Reshaping a nanobody against a response regulator

The surface covered by our starting nanobody combined hydrophobic side chains, the exposed backbone of a loop and strand, and a few charged groups. It belonged to a two-component system response regulator from the Bacteroidota/Chlorobiota group.

The target sequence: MKPGSRILIVDDNDDFRFMLATALQNHGYLVTEAADGEEALTKLKTTNNDMAIVDLDMPKLNGLALSKKVKDAAPDFPIIMVTGYAQFYSAAEILSVGVDAFLQKPVPMEKLLDVINRM

The starting nanobody: QVQLQESGGGLVQAGGSLRLSCAASGTIISINAMGWYRQAPGKERELVASISISGTIYYADSVKGRFTISRDNAKNTVYLQMNSLKPEDTAVYYCAVKAFTAEDVYMATRYWGQGTQVTVSS

Folding the sequences together gives this model.
Amino acid sequence: MKPGSRILIVDDNDDFRFMLATALQNHGYLVTEAADGEEALTKLKTTNNDMAIVDLDMPKLNGLALSKKVKDAAPDFPIIMVTGYAQFYSAAEILSVGVDAFLQKPVPMEKLLDVINRM
Amino acid sequence: QVQLQESGGGLVQAGGSLRLSCAASGTIISINAMGWYRQAPGKERELVASISISGTIYYADSVKGRFTISRDNAKNTVYLQMNSLKPEDTAVYYCAVKAFTAEDVYMATRYWGQGTQVTVSS
Repeated sequence: MKPGSRILIVDDNDDFRFMLATALQNHGYLVTEAADGEEALTKLKTTNNDMAIVDLDMPKLNGLALSKKVKDAAPDFPIIMVTGYAQFYSAAEILSVGVDAFLQKPVPMEKLLDVINRM
Repeated sequence: QVQLQESGGGLVQAGGSLRLSCAASGTIISINAMGWYRQAPGKERELVASISISGTIYYADSVKGRFTISRDNAKNTVYLQMNSLKPEDTAVYYCAVKAFTAEDVYMATRYWGQGTQVTVSS
């Protein structure tokens, strides 16, 4: 992804989401924010996004379920999945959704930017 | 790391058929997507067909109805059946694979084959 691309951030932790949005904006990305999976689906329908960063562990529609819905409709839409609780999900379960990357929190900003730039 | 072995290219008369194969090997954990690109002399490389891990298939408009992509997950192999070939299909065809590997479990990386020549004579 090049600077000027629009990134959807989906995470129920307000402080982490704000910090991540600020960091991405400082690197030239446009940011759309959602606090849960249902809000994320609404934002994907109403705003053009080039990729998403999706937290696995959210209330209502969790990140795995959200990512599956998105990938079933748009397999080429890039998704980076992030989690603080990787041991609750098998690697096979995550990979079968077709996500493009997955990272465990805390995610170093340099690592995240590297993954984004390689997409 | 991933190694790609392409086969099935060659010379064929217009209206003929070819079947391309590409087998992926290496430290593969999961193949996210497989596909075929082509590059004719003096042209940019273009996506011809792809198939994702979820089974979603893409075709370029210029090949719809003539080309069929399929994959064999047990063999980590992608196929391109090319029917009703035209001189305009003449190109080097490149296999491409997007995969998670033992060397990078966090991100799927794209790997390229060396290409196989397809020549369609009139």

Every structure here was predicted, and every effect was computed from the modelled interface rather than measured. Residues are numbered sequentially along each chain, without an antibody scheme. Each variant was built on, and compared with, the best design so far.

1. We begin in CDR3 with Lys98Asp, at a lysine that formed a salt bridge with target Asp100. The variant ranked worse, and could not be placed reliably on the target. Probably an attraction had become a repulsion between two acids.

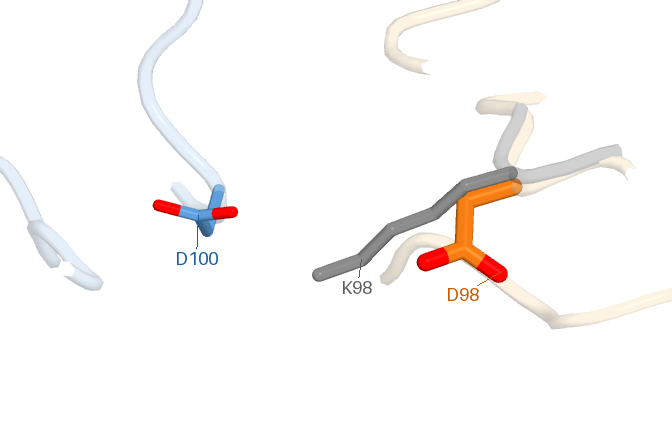
Lys98Asp beside target Asp100, with the variant laid onto the earlier pose, the old side chain gray, the new one orange and the target blue. The close-ups each come from a single predicted structure, whose polar contacts are dashed; only those that persist from model to model count as bonds in the text.

2. Phe100Met replaced a CDR3 ring that rested on target Leu95 and Ala101. It underperformed in silico, leaving the binding mode uncertain. Methionine is hydrophobic too, but its flexible chain may cover this patch less well than a flat ring.

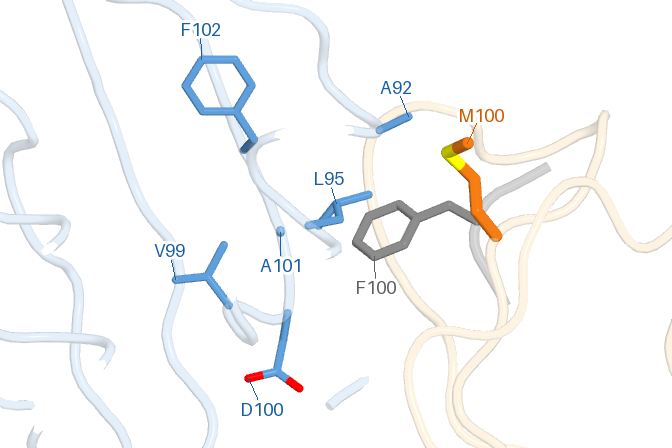
Phe100Met near target Leu95, Ala101 and Phe102.

3. Ser54Glu changed a CDR2 serine with no consistent target contact. The swap was computed to be unfavorable. No dependable complex emerged, though repulsion from nearby target Asp72 was a plausible cause.

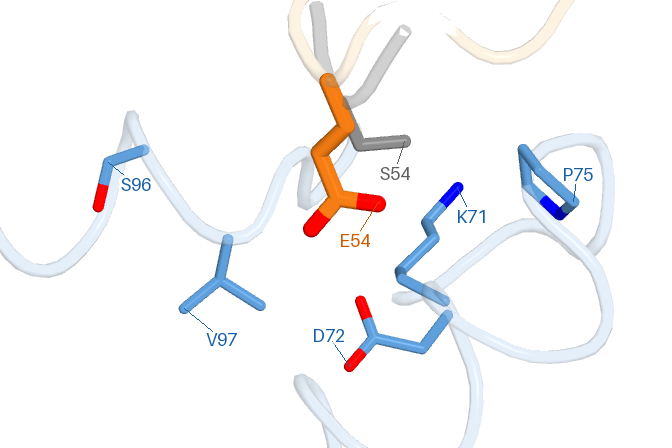
Ser54Glu laid onto the earlier pose, near target Lys71, Asp72 and Val97.

4. Tyr106Leu/Thr109Ser altered CDR3 twice. The tyrosine made a backbone-to-backbone hydrogen bond with target Phe102 and lay against target Leu103 and Lys111, while the threonine grazed target Arg118. The pair was predicted to be harmful, with no clear placement. Lost aromatic packing may have mattered, but neither swap was tested alone.

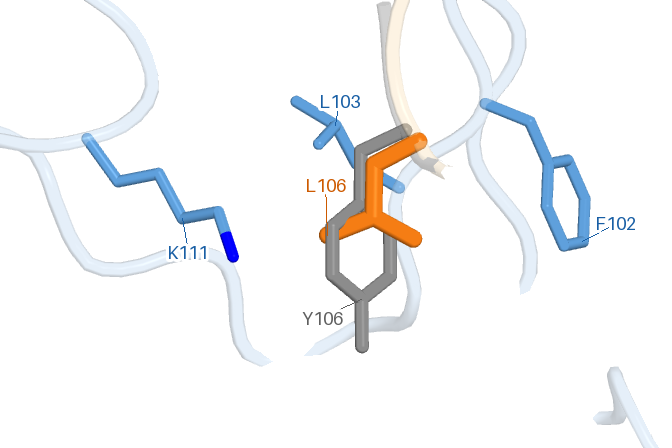
Tyr106Leu with target Phe102, Leu103 and Lys111.

5. Tyr106Trp enlarged that same ring beside target Leu103 and Lys111. This variant ranked worse, and its position was unresolved. Aromatic character alone was apparently insufficient, so tyrosine's size or hydroxyl may have counted.

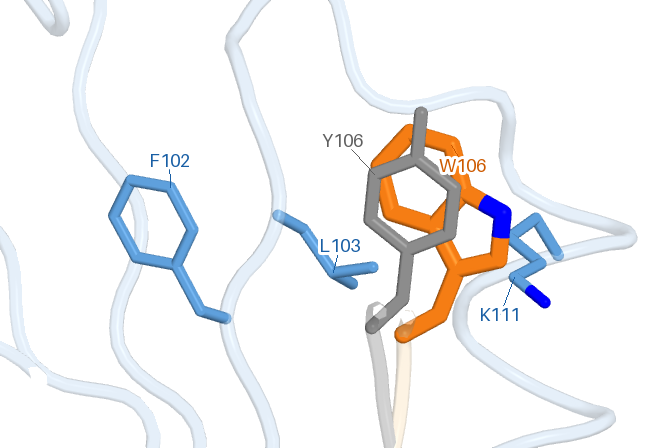
Tyr106Trp with target Phe102, Leu103 and Lys111.

6. Next door, Met107Trp replaced a side chain nestled among target Ala101, Val115, Arg118 and Met119. The nanobody was predicted to bind more weakly, without a convincing arrangement on the target. A rigid double ring was probably too bulky for this space between strand and helix.

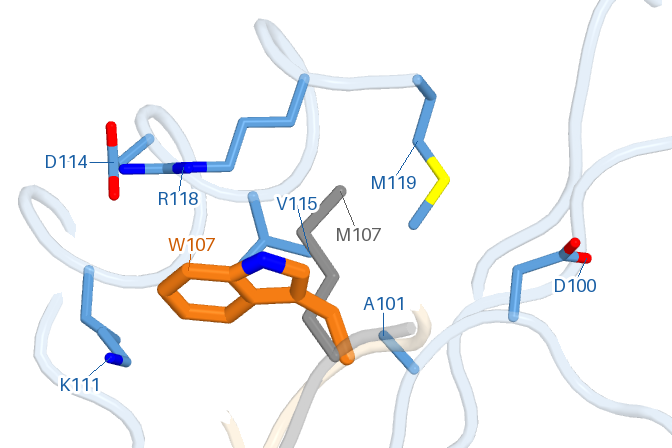
Met107Trp among target Ala101, Val115, Arg118 and Met119.

7. Asn32Leu/Phe100Tyr changed a CDR1 asparagine that hydrogen-bonded to the backbone of target Gly98 and Val99, along with the CDR3 ring on target Leu95 and Ala101. The variant ranked about the same and was not kept. Leucine gave up those bonds and leaned on target Gly98. Tyrosine preserved the ring's packing and bonded to the backbone of target Val99, Asp100 and Ala101, while binder Ser54 gained a hydrogen bond to target Asp72. Gains and losses may have cancelled.

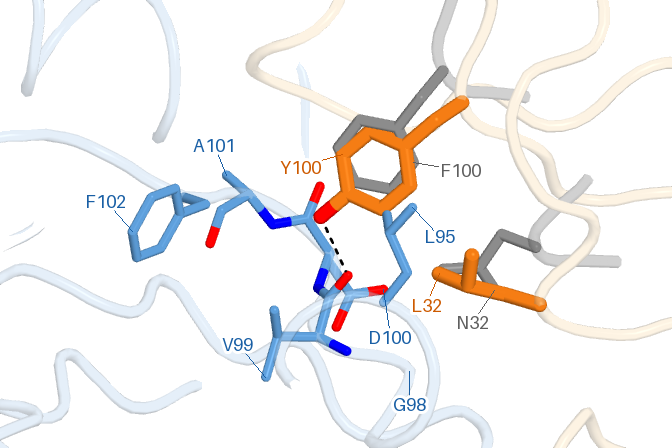
Asn32Leu/Phe100Tyr near target Leu95, Gly98, Val99, Asp100 and Ala101.

8. Asn32Tyr put a large ring in place of the amide bonded to target Gly98 and Val99. It was computed to be unfavorable and gave no trustworthy pose. There may have been too little room so close to the target backbone.

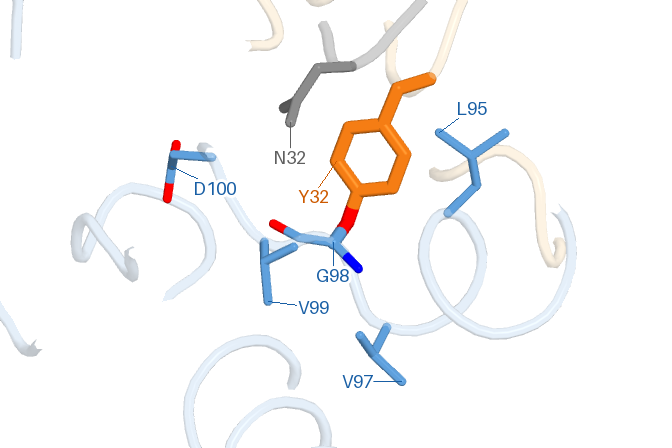
Asn32Tyr near target Gly98, Val99 and Asp100.

9. Asn32Ile exchanged the same hydrogen-bonding amide for a branched hydrocarbon. The swap was predicted to be harmless, though it was not carried forward. Isoleucine sat against target Gly98, suggesting that compact packing could compensate for the lost bonds.

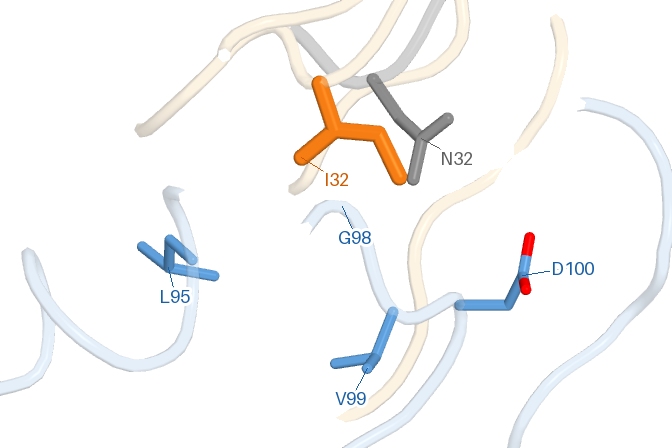
Asn32Ile near target Leu95, Gly98 and Val99.

10. Asn32His offered a polar ring to the asparagine's partners, target Gly98 and Val99. It underperformed in silico, with no well-defined complex. Taken together, the swaps here suggested that shape mattered more than polarity: branched chains were tolerated, whereas both rings fared poorly.

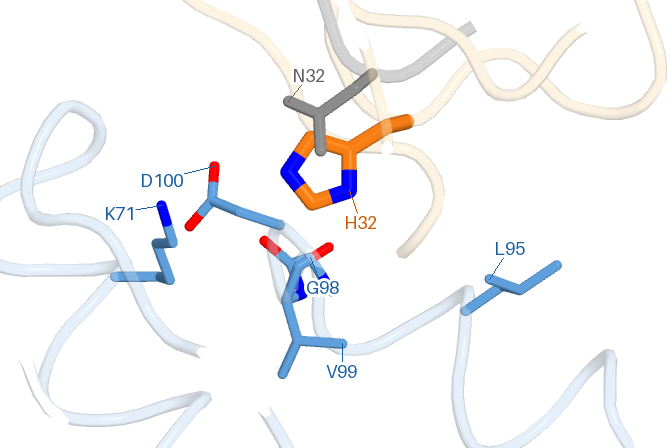
Asn32His near target Lys71, Gly98 and Val99.

11. Ser30Leu/Ile53His changed a CDR1 serine touching target Leu95 and a CDR2 isoleucine touching target Ser96. The pair ranked worse, and its contacts could not be established. Either crowding from leucine or a poor fit of histidine against the target helix could have been responsible.

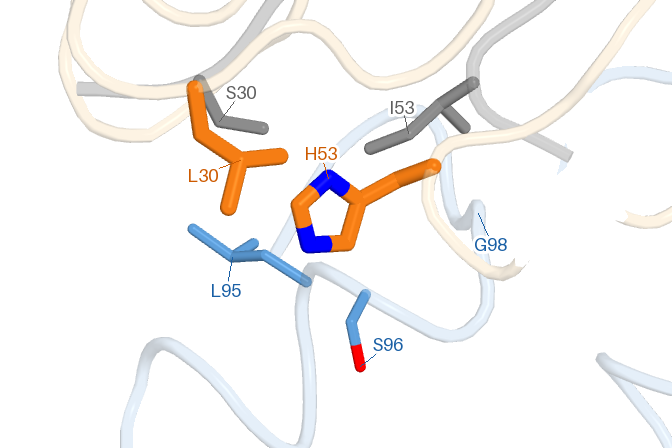
Ser30Leu/Ile53His with target Leu95, Ser96 and Gly98.

12. Thr56Gly removed a CDR2 side chain that only brushed target Pro75. This variant outperformed the starting nanobody in silico and became the best design so far. Glycine itself just skimmed target Lys71, Asp72 and Pro75. However, binder Ser50 and Ser54 gained hydrogen bonds to target Asp76 and Asp72, respectively, and binder Ser52 settled on target Pro75. Glycine's small size and backbone freedom probably let its neighbors approach.

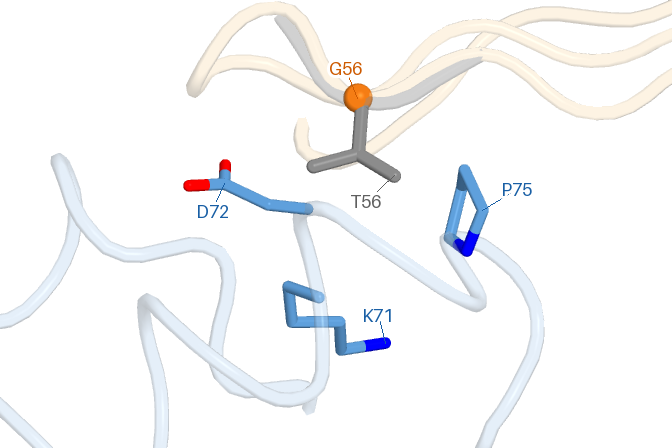
Thr56Gly near target Lys71, Asp72 and Pro75, with the old binder laid onto the new pose.

13. Phe100Asp replaced the CDR3 ring, which now lay across target Leu95, Asp100, Ala101 and Phe102. Weaker binding was predicted, and no reliable pose remained. The swap likely sacrificed hydrophobic packing while bringing a negative charge close to target Asp100.

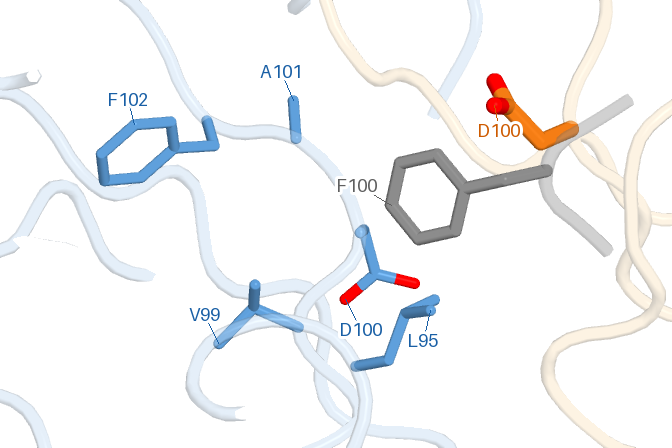
Phe100Asp near target Leu95, Asp100, Ala101 and Phe102.

14. Met107Leu shortened the CDR3 side chain that reached target Ala101, Val115, Arg118 and Met119. It was computed to be neutral, and methionine stayed. Leucine contacted only the last two, so a medium-sized hydrophobic residue seemed adequate even with less reach.

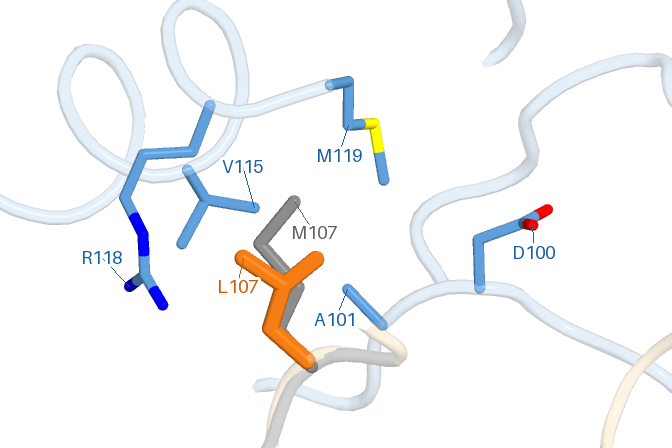
Met107Leu among target Ala101, Val115, Arg118 and Met119.

15. Back in CDR2, Ile57Thr changed a residue in glancing contact with target Asp72 and Pro75. The variant ranked far better and was carried forward. Threonine only grazed target Asp72 and Ala73, but binder Ala33 and Ser50 now met target Pro75, and binder Ser52 hydrogen-bonded to target Asp72. Meanwhile, binder Ile53, Tyr58 and Phe100 lost their packing against target Ser96, Pro75 and Ala101, respectively. A smaller, polar residue may have suited this acidic neighborhood, although the contacts did not explain so large a gain.

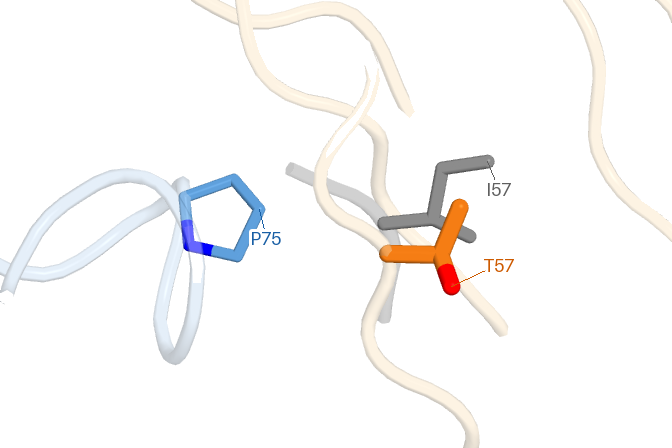
Ile57Thr beside target Pro75.

16. Ser54Thr added a methyl group to the CDR2 serine, by now hydrogen-bonded to target Lys68 and Asp72. Predicted to bind more tightly, this became the best design so far. Threonine kept the bond to target Asp72, lost the other, and rested against target Val97. The contacts gained elsewhere in the previous variant disappeared, and the lost ones returned. Threonine probably helped by offering a hydroxyl to the acid and a methyl to the valine.

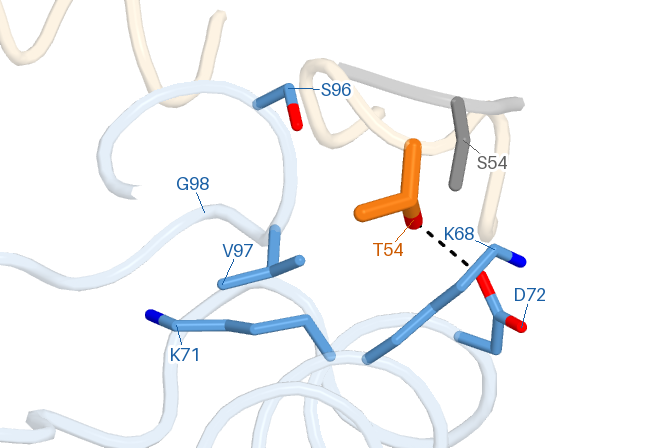
Ser54Thr near target Lys68, Asp72 and Val97.

17. Ser50Arg/Gly56Leu enlarged two CDR2 residues: the serine bonded to target Asp76, and the glycine skimming target Lys71, Asp72 and Pro75. The pair ranked far worse and was dropped. Arginine formed a salt bridge with target Asp76, leucine met target Asp72, both touched target Pro75, and binder Tyr106 gained packing against target Leu103. Yet binder Asn32 and Thr54 lost hydrogen bonds to target Asp100 and Asp72, respectively, and binder Ser52 left target Pro75. Bulk at either position may have displaced its neighbors, at a cost the new contacts could not repay.

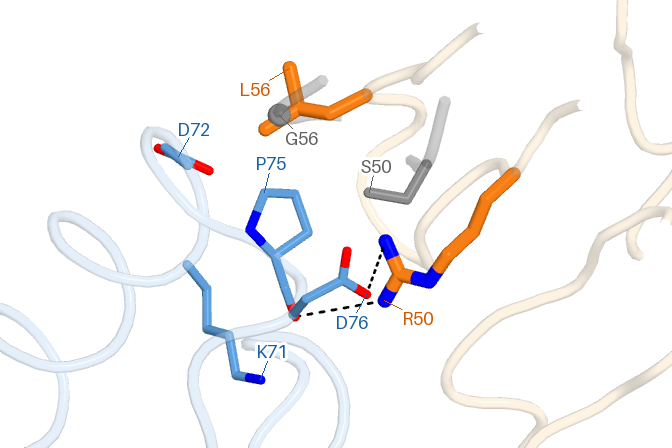
Ser50Arg/Gly56Leu with target Lys71, Asp72, Pro75 and Asp76.

18. Ala33Thr/Val105Pro changed a CDR1 alanine that lightly touched target Pro75 and a CDR3 valine with no lasting target contact. Together they were predicted to be helpful, and both were kept. Threonine brushed target Pro75 and Asp76, and proline brushed target Phe102, contacts too faint to explain the result. Proline may have stiffened CDR3, but neither swap could be credited alone.

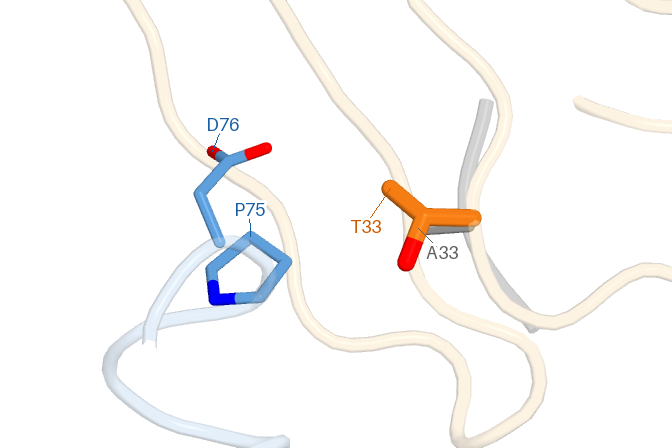
Ala33Thr beside target Pro75 and Asp76.

That variant was the best overall. Carrying Ala33Thr/Ser54Thr/Thr56Gly/Ile57Thr/Val105Pro, it ranked far better than the start, and its interface was predicted with confidence.

The final nanobody: QVQLQESGGGLVQAGGSLRLSCAASGTIISINTMGWYRQAPGKERELVASISITGGTYYADSVKGRFTISRDNAKNTVYLQMNSLKPEDTAVYYCAVKAFTAEDPYMATRYWGQGTQVTVSS

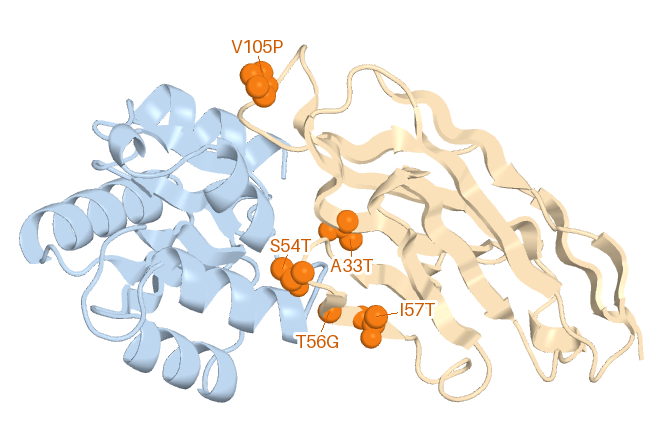
The whole final complex, with the target pale blue, the binder pale orange and side chains that differ from the start as orange spheres.

So what did this target want from a binder? In CDR3, the predictions favored keeping a positive Lys98 opposite target Asp100, an aromatic ring at position 100 over target Leu95 and Ala101, tyrosine at 106, and a medium-sized hydrophobic chain at 107. Binder Tyr106 and Ala108 supplied backbone hydrogen bonds to target Phe102 and Asp100, and binder Asp104, never varied, paired with target Arg118. In CDR1, position 32 accepted asparagine or a branched hydrocarbon against target Gly98.

Most of the computed improvement came from CDR2, facing target Asp72, Pro75 and Asp76. There the predictions favored small or hydroxyl-bearing residues: glycine at 56 and threonine at 54 and 57. They disfavored acids at binder positions 54, 98 and 100, rings at 32, tryptophan at 106 or 107, and bulky side chains at 50 and 56 together.